# Substitutions in a minibinder against a PTS EIIA domain

The target was a PTS EIIA type-1 domain-containing protein from Mycoplasmatota.

Target sequence: MLLSFKKPIEGTYLDITHAKDDVFSQKLLGPGFVVKPINPQIVSPIYGKIKMIYPTHHAIAISNDEVDILIHVGLNETLRNPSYFKLHVSLHDEVKQGDLLLELLIKDLELKEQDLSTPVVFVQKKDFKILETNHDILTLDIKD

Starting minibinder sequence: MSREEQIKELRKILNVILKKMAKVERVLFGIFARILREGEIPELLKAWKDASKEHLALAKEMIQVQSQIRALQ

A model of the two together, with the target as the first chain:
Amino acid sequence: MLLSFKKPIEGTYLDITHAKDDVFSQKLLGPGFVVKPINPQIVSPIYGKIKMIYPTHHAIAISNDEVDILIHVGLNETLRNPSYFKLHVSLHDEVKQGDLLLELLIKDLELKEQDLSTPVVFVQKKDFKILETNHDILTLDIKD
Amino acid sequence: MSREEQIKELRKILNVILKKMAKVERVLFGIFARILREGEIPELLKAWKDASKEHLALAKEMIQVQSQIRALQ
Repeated sequence: MLLSFKKPIEGTYLDITHAKDDVFSQKLLGPGFVVKPINPQIVSPIYGKIKMIYPTHHAIAISNDEVDILIHVGLNETLRNPSYFKLHVSLHDEVKQGDLLLELLIKDLELKEQDLSTPVVFVQKKDFKILETNHDILTLDIKD
Repeated sequence: MSREEQIKELRKILNVILKKMAKVERVLFGIFARILREGEIPELLKAWKDASKEHLALAKEMIQVQSQIRALQ
């Protein structure tokens, strides 16, 4: 299935297998990316609805009829502090590709020192392939 | 007990909390996966809510211990 996907985070994108956490790197939740962010804004990669927000606000799932995407900020549990995150959305909100979801409120010095590696996962999919790249918009072939 | 020894003991406590949080987060991942497959049925929504409360309570404990460590540094 073809998906128009906006890179939700400005940063360095690697395959999910590079994540330093077994749940993500072994694709137990699905394939995807791990991103090392350089800016605090996290935007929606797709048109959809907010399906879930984790209680400490570090992770958000966006869903439409074709995919569920989990964005999970940070692999270190010390980042599970709600004061580090500003939500711009609520559960069940409709969002457009590029809408602001989450903003990191970590102080500038700590931002550079924290490992903010962020999995972006196509939940319960088998694989994906990048067919085209146009700036920050990817055309993905998502495999069930 | 010296300041350094107090920090070391607090870090041991913090590590226990972090391990519990990781465990609850894996439970949350499992419940989330079931909600996607089976829908937002009342039993799954309750399980999500209960695990979320536990995760948030552990996060508050983590923040308290981190604050105590900062106060000694």

All structures and binding outcomes here are computational predictions, and none was measured.

Step 1. With arginine in place of Leu56 and phenylalanine in place of Met62, both in the binder's second helix, computed binding went down sharply. Leu56 had grazed the target's Pro55, Thr56 and Pro82, and Met62 had rested on target Thr78. The variant could not be placed reliably on the target. The larger side chains may have crowded the interface, but neither could be blamed alone. The starting design remained the current lead.

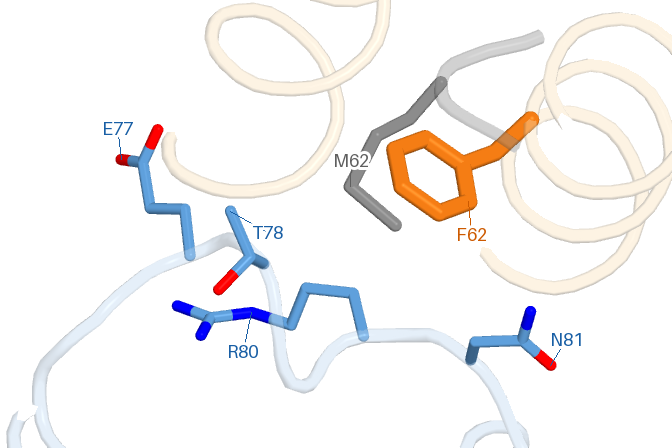
Phenylalanine (orange) in place of binder Met62 (gray), with target Glu77, Thr78, Arg80 and Asn81 in blue. Dashes in these pictures mark polar contacts in a single prediction; the discussion ignores those that don't recur across predictions.

Step 2. Tyrosine in place of Ala22, in the binder's first helix, left predicted binding essentially unchanged. Both side chains lay against target Glu77. The ring found no additional partner, suggesting room for bulk but little reward for it, and alanine stayed.

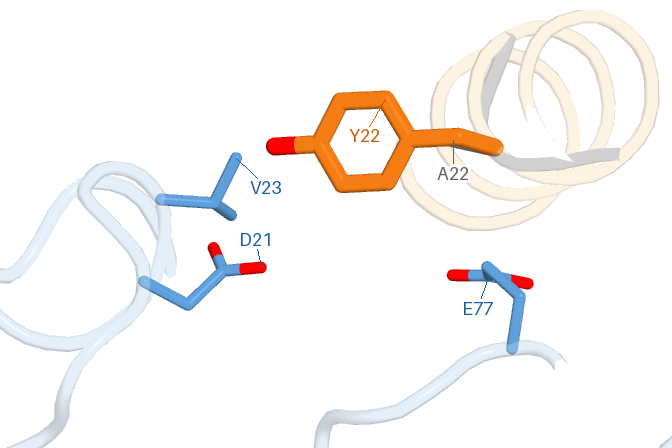
Tyrosine in place of binder Ala22, beside target Asp21, Val23 and Glu77.

Step 3. Histidine in place of the binder's Leu56 scored below the current lead and was dropped. Leucine's light contacts with target Pro55, Thr56 and Pro82 gave way to no lasting contact. A polar side chain may suit this proline-lined edge poorly, which would also fit the arginine in step 1.

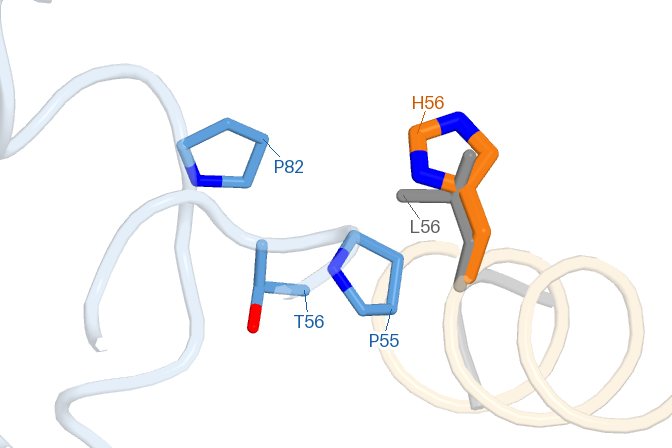
Histidine in place of binder Leu56, with target Pro55, Thr56 and Pro82.

Step 4. Computed binding went up with valine in place of Ala33, in the binder's first helix. Alanine had made a backbone hydrogen bond to target Gln124, whereas valine nestled against that residue. Its branched side chain probably covered surface that a methyl group could not reach. This variant became the current lead.

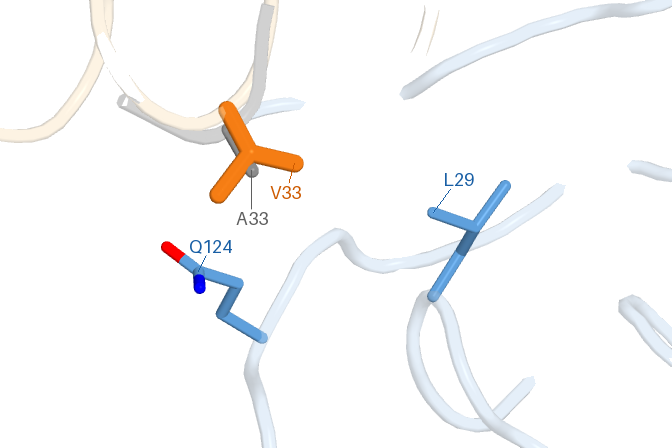
Valine in place of binder Ala33, near target Leu29 and Gln124.

Step 5. Tryptophan in place of Phe32, in the binder's first helix, reduced predicted binding. It kept phenylalanine's contacts with target Met52 and Ala61 and added Val123. Nearby, however, binder Phe29 exchanged target Phe24, Tyr54 and His72 for Leu70, while binder Glu25 met target Tyr54. The larger ring seemed to disturb its neighbours' fit, and phenylalanine was retained.

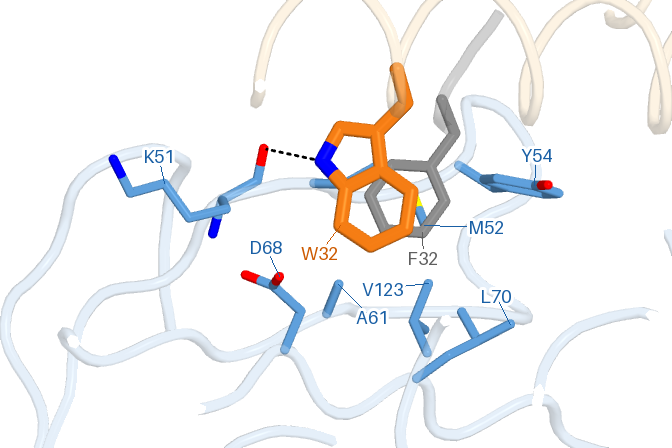
Tryptophan in place of binder Phe32, among target Met52, Tyr54, Ala61, Leu70 and Val123.

Step 6. Threonine in place of Ser2, in the binder's N-terminal loop, scored about level with the current lead and was not kept. Neither residue engaged the target steadily. Binder Phe32 picked up a contact with target Val123, to no evident benefit.

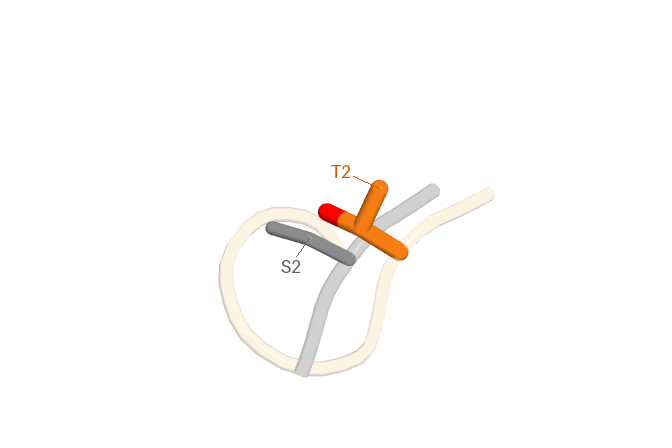
Threonine in place of binder Ser2, with no target residue near enough to draw.

Step 7. Asparagine in place of Leu44 and serine in place of Ala59, both in the binder's second helix, together improved predicted binding. Position 44 had no persistent target contact before or after. Ala59 had only brushed target Thr56 and Arg80, but serine formed a hydrogen bond to the backbone of Arg80, and binder Phe32 gained contact with target Val123. The new hydrogen bond was a plausible cause, although neither substitution was tried alone. Both were carried forward.

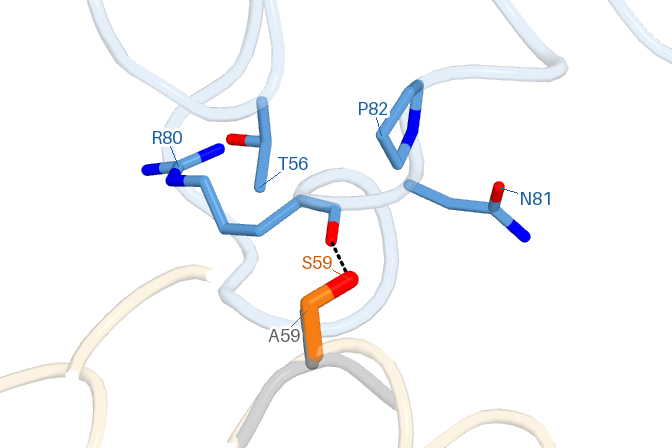
Serine in place of binder Ala59, with target Thr56, Arg80, Asn81 and Pro82.

Step 8. Predicted binding held steady with alanine in place of Ser52, in the binder's second helix. Either residue sat against target Pro55, so the hydroxyl apparently added little to this close approach to a nonpolar ring. The current lead kept its serine.

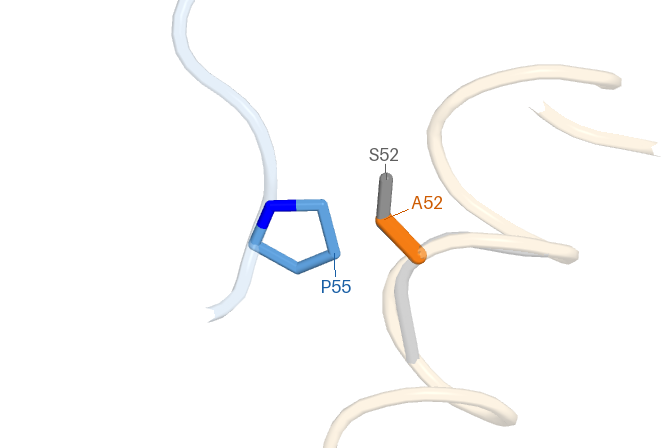
Alanine in place of binder Ser52, next to target Pro55.

Step 9. Isoleucine in place of Leu36, late in the binder's first helix, made no real difference to computed binding. It preserved leucine's contacts with target Asp68 and Val123 but lost Lys51, suggesting that this last contact was dispensable. The substitution was not adopted.

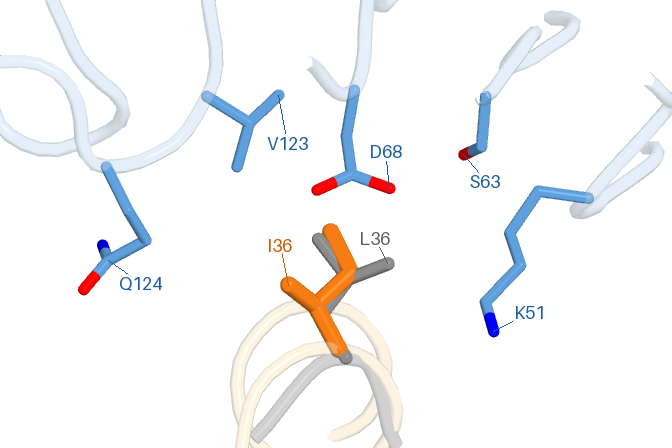
Isoleucine in place of binder Leu36, near target Lys51, Asp68 and Val123.

Step 10. With tryptophan in place of Glu25 in the binder's first helix and valine in place of Leu56 in its second, computed binding went down. Glu25 had made hydrogen bonds to target His58 and His72 and a salt bridge to Arg80. Tryptophan still bonded to those histidines and pressed against target Phe24, Leu29, Tyr54 and His72, but the salt bridge vanished, and binder Phe29 traded target Val23, Phe24 and Tyr54 for Leu70. Binder Val56 settled on target Pro55, and binder Glu40 gained a hydrogen bond to target His92. Crowding of Phe29 may have outweighed the gains, though the substitutions were not separated. Neither was kept.

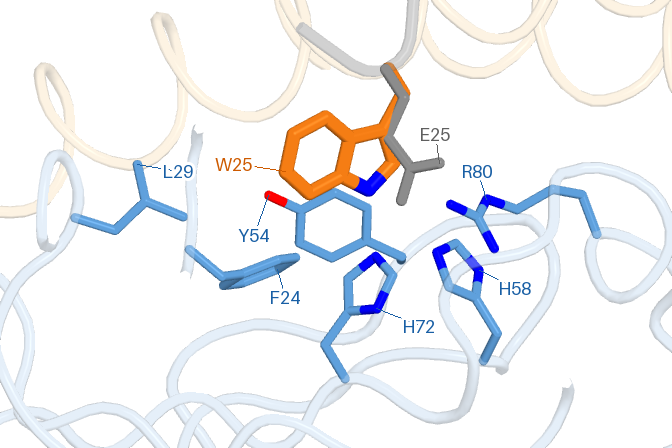
Tryptophan in place of binder Glu25, among target Phe24, Leu29, Tyr54, His58, His72 and Arg80.

Step 11. Alanine in place of the binder's Phe32 left predicted binding about the same. Contact with target Met52 survived, while those with Ala61 and Val123 disappeared. Binder Leu28 also lost target Tyr54, and binder Glu40 gained a hydrogen bond to target His92. The contacts did not clearly explain why removing a whole ring cost so little. The current lead stood.

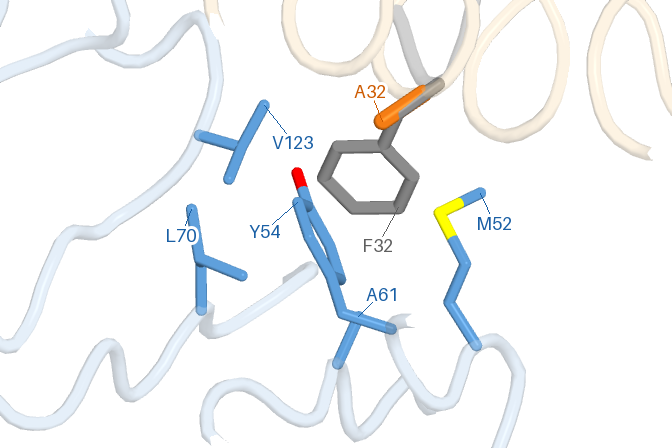
Alanine in place of binder Phe32, with target Met52, Ala61 and Val123.

Step 12. A binder with serine in place of Glu25 and isoleucine in place of Phe32 scored on a par with the current lead. Serine formed a hydrogen bond to target Glu77 instead of glutamate's usual partners, and isoleucine lay against target Met52 and Tyr54. Binder Met21 and His55 also reached target Glu77, while binder Leu28 and His55 left target Pro55 and binder Phe29 left target Tyr54. Gains and losses may have cancelled, and the pair was set aside.

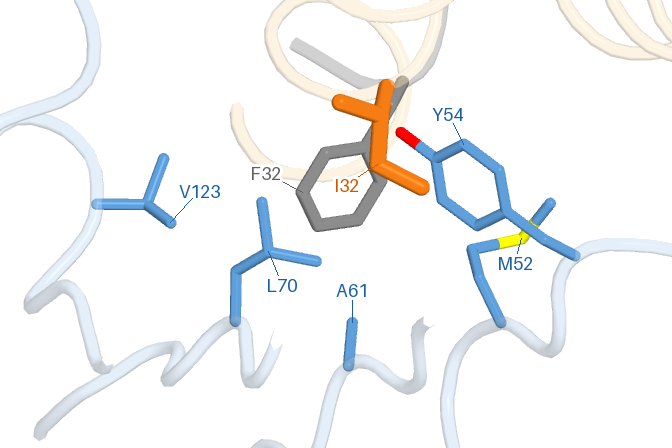
Isoleucine in place of binder Phe32, near target Met52, Tyr54, Ala61 and Val123.

Step 13. Computed binding hardly moved with valine in place of Phe29, in the binder's first helix. Valine held on to target Leu29 and Tyr54 but not Val23, Phe24 or His72. Binder Leu28, Val33 and Ile35 also lost target Tyr54, Gln124 and Met52, respectively. The phenyl ring's broad reach was perhaps worth less than it looked, but valine offered no advantage and was not kept.

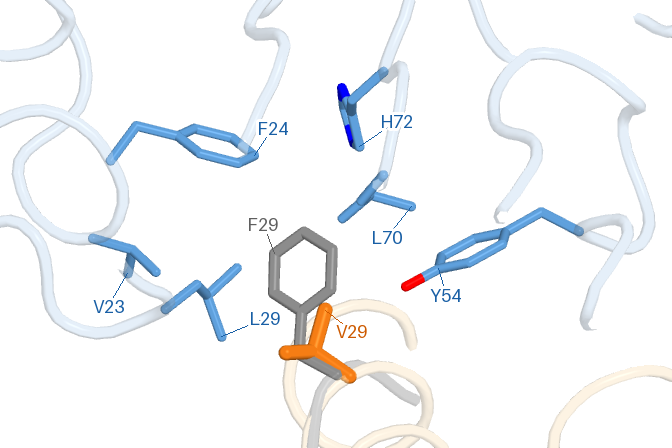
Valine in place of binder Phe29, among target Val23, Phe24, Leu29, Tyr54 and His72.

Step 14. Serine in place of the binder's Glu25, this time alone, left predicted binding effectively unchanged. A hydrogen bond to target Glu77 again replaced the links to His58, His72 and Arg80, and binder Met21 gained contact with that same glutamate. The salt bridge thus appeared replaceable when other contacts formed. Glu25 stayed in the current lead.

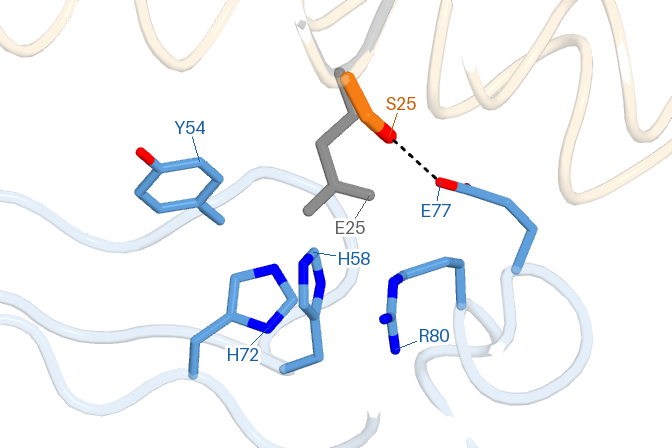
Serine in place of binder Glu25, with target His58, His72, Glu77 and Arg80.

Step 15. Tyrosine in place of Leu18 in the binder's first helix, together with leucine in place of Glu40 in the loop between its helices, scored below the current lead. Tyrosine kept position 18's contacts with target Glu77 and Thr78. Leu40 gave up the salt bridge to target Lys51 and merely skimmed target His92. Losing that charge pair was a likely cost, but a penalty from tyrosine could not be excluded. Both were discarded.

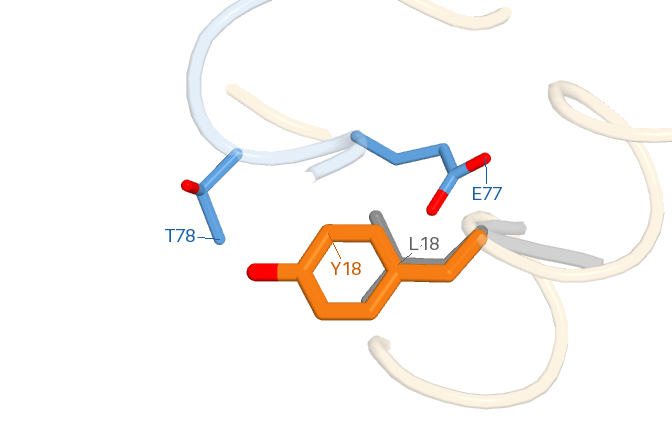
Tyrosine in place of binder Leu18, beside target Glu77 and Thr78.

Step 16. With glutamate in place of Gln64, in the binder's second helix, computed binding stayed about where it was. Neither side chain had a regular partner on the target, so the added charge probably had little to act on. It was not carried forward.

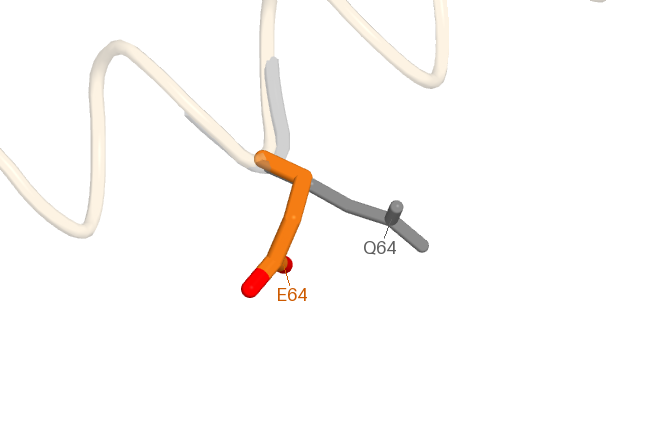
Glutamate in place of binder Gln64, with no target residue close enough to show.

Step 17. Predicted binding was greatly reduced by glutamine in place of Met21, in the binder's first helix. Both residues lay against target Arg80, and the only contact lost was between binder Ala22 and target Glu77, which hardly explained so large a drop. Methionine's flexible, nonpolar chain may fit along arginine better than an amide, which is costly to remove from water. Methionine was retained.

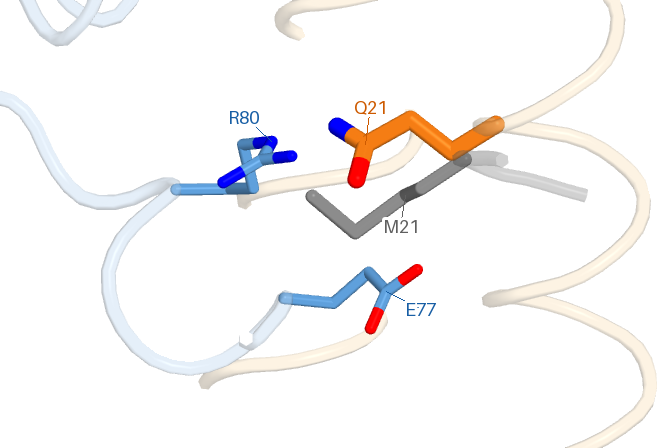
Glutamine in place of binder Met21, near target Glu77 and Arg80.

Step 18. Histidine in place of the binder's Phe29 scored above the current lead and was adopted. Like valine in step 13, it kept target Leu29 and Tyr54 while giving up Val23, Phe24 and His72, and binder Ile35 again lost target Met52. Unlike valine, it formed a hydrogen bond to target Tyr54. A compact ring offering both close contact and a polar partner probably suited that tyrosine better than either hydrocarbon side chain.

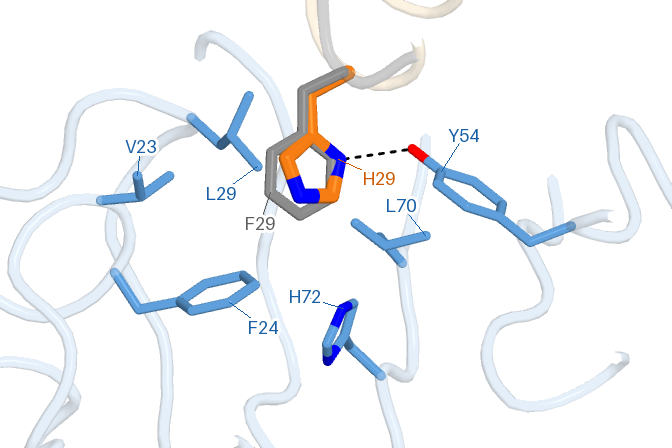
Histidine in place of binder Phe29, among target Val23, Phe24, Leu29, Tyr54 and His72.

Step 19. Aspartate in place of Glu25 in the binder's first helix and leucine in place of Trp48 in its second sent computed binding far down. Aspartate kept the hydrogen bonds to target His58 and His72 and the salt bridge to Arg80, though it no longer lay snugly against the arginine. Tryptophan had covered target Met52 and Tyr54, whereas leucine scarcely reached Met52. The salt bridge from binder Glu40 to target Lys51 also broke. Loss of the large ring seemed the likelier cause, but it was not tested alone. The pair was rejected.

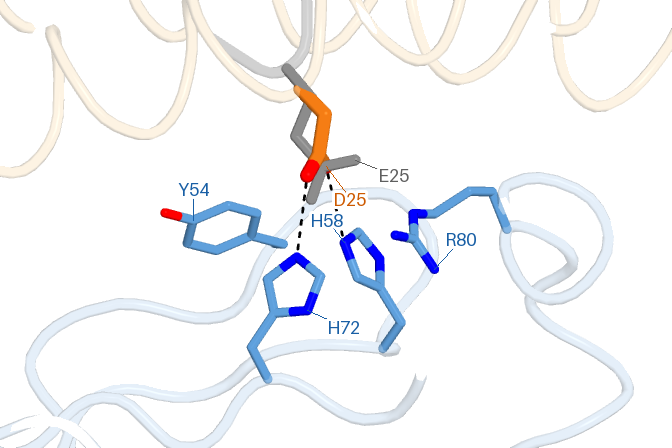
Aspartate in place of binder Glu25, with target Tyr54, His58, His72 and Arg80.

The best design was the lead from step 18, with histidine in place of Phe29, valine in place of Ala33, asparagine in place of Leu44 and serine in place of Ala59. It scored far above the starting design, and its interface was predicted with confidence.

Final minibinder sequence: MSREEQIKELRKILNVILKKMAKVERVLHGIFVRILREGEIPENLKAWKDASKEHLALSKEMIQVQSQIRALQ

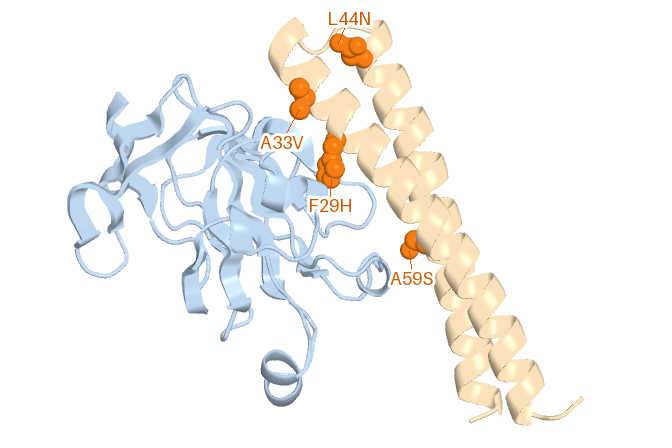
The final complex, with the target in pale blue, the binder in pale orange and the side chains that differ from the start as orange spheres.

Against this target, the predictions favored modestly sized side chains matched to a nearby partner over added bulk. The clearest cases were histidine at binder position 29, hydrogen bonded to target Tyr54, and valine at 33, against target Gln124. Serine at 59, bonded to the backbone of target Arg80, was favored in combination with asparagine at 44.

Around target Arg80, the modelled interface preferred nonpolar methionine to glutamine at binder position 21. Position 25 accepted either glutamate, linking target His58, His72 and Arg80, or serine, turning to target Glu77. Binder Leu18 and Met62 covered target Thr78. Across the site, binder Trp48 covered target Met52 and Tyr54, and binder Glu40 paired with target Lys51. These last four binder residues looked worth preserving, although the evidence came only from paired substitutions. Binder positions 22, 36 and 52 tolerated the alternatives tried, and 32 tolerated smaller nonpolar residues.

The predictions argued against tryptophan at binder position 32, histidine at 56 and, especially, glutamine at 21. Less directly, they disfavored large aromatic rings at 25 and 62, arginine at 56, and removing either the charge at 40 or the ring at 48.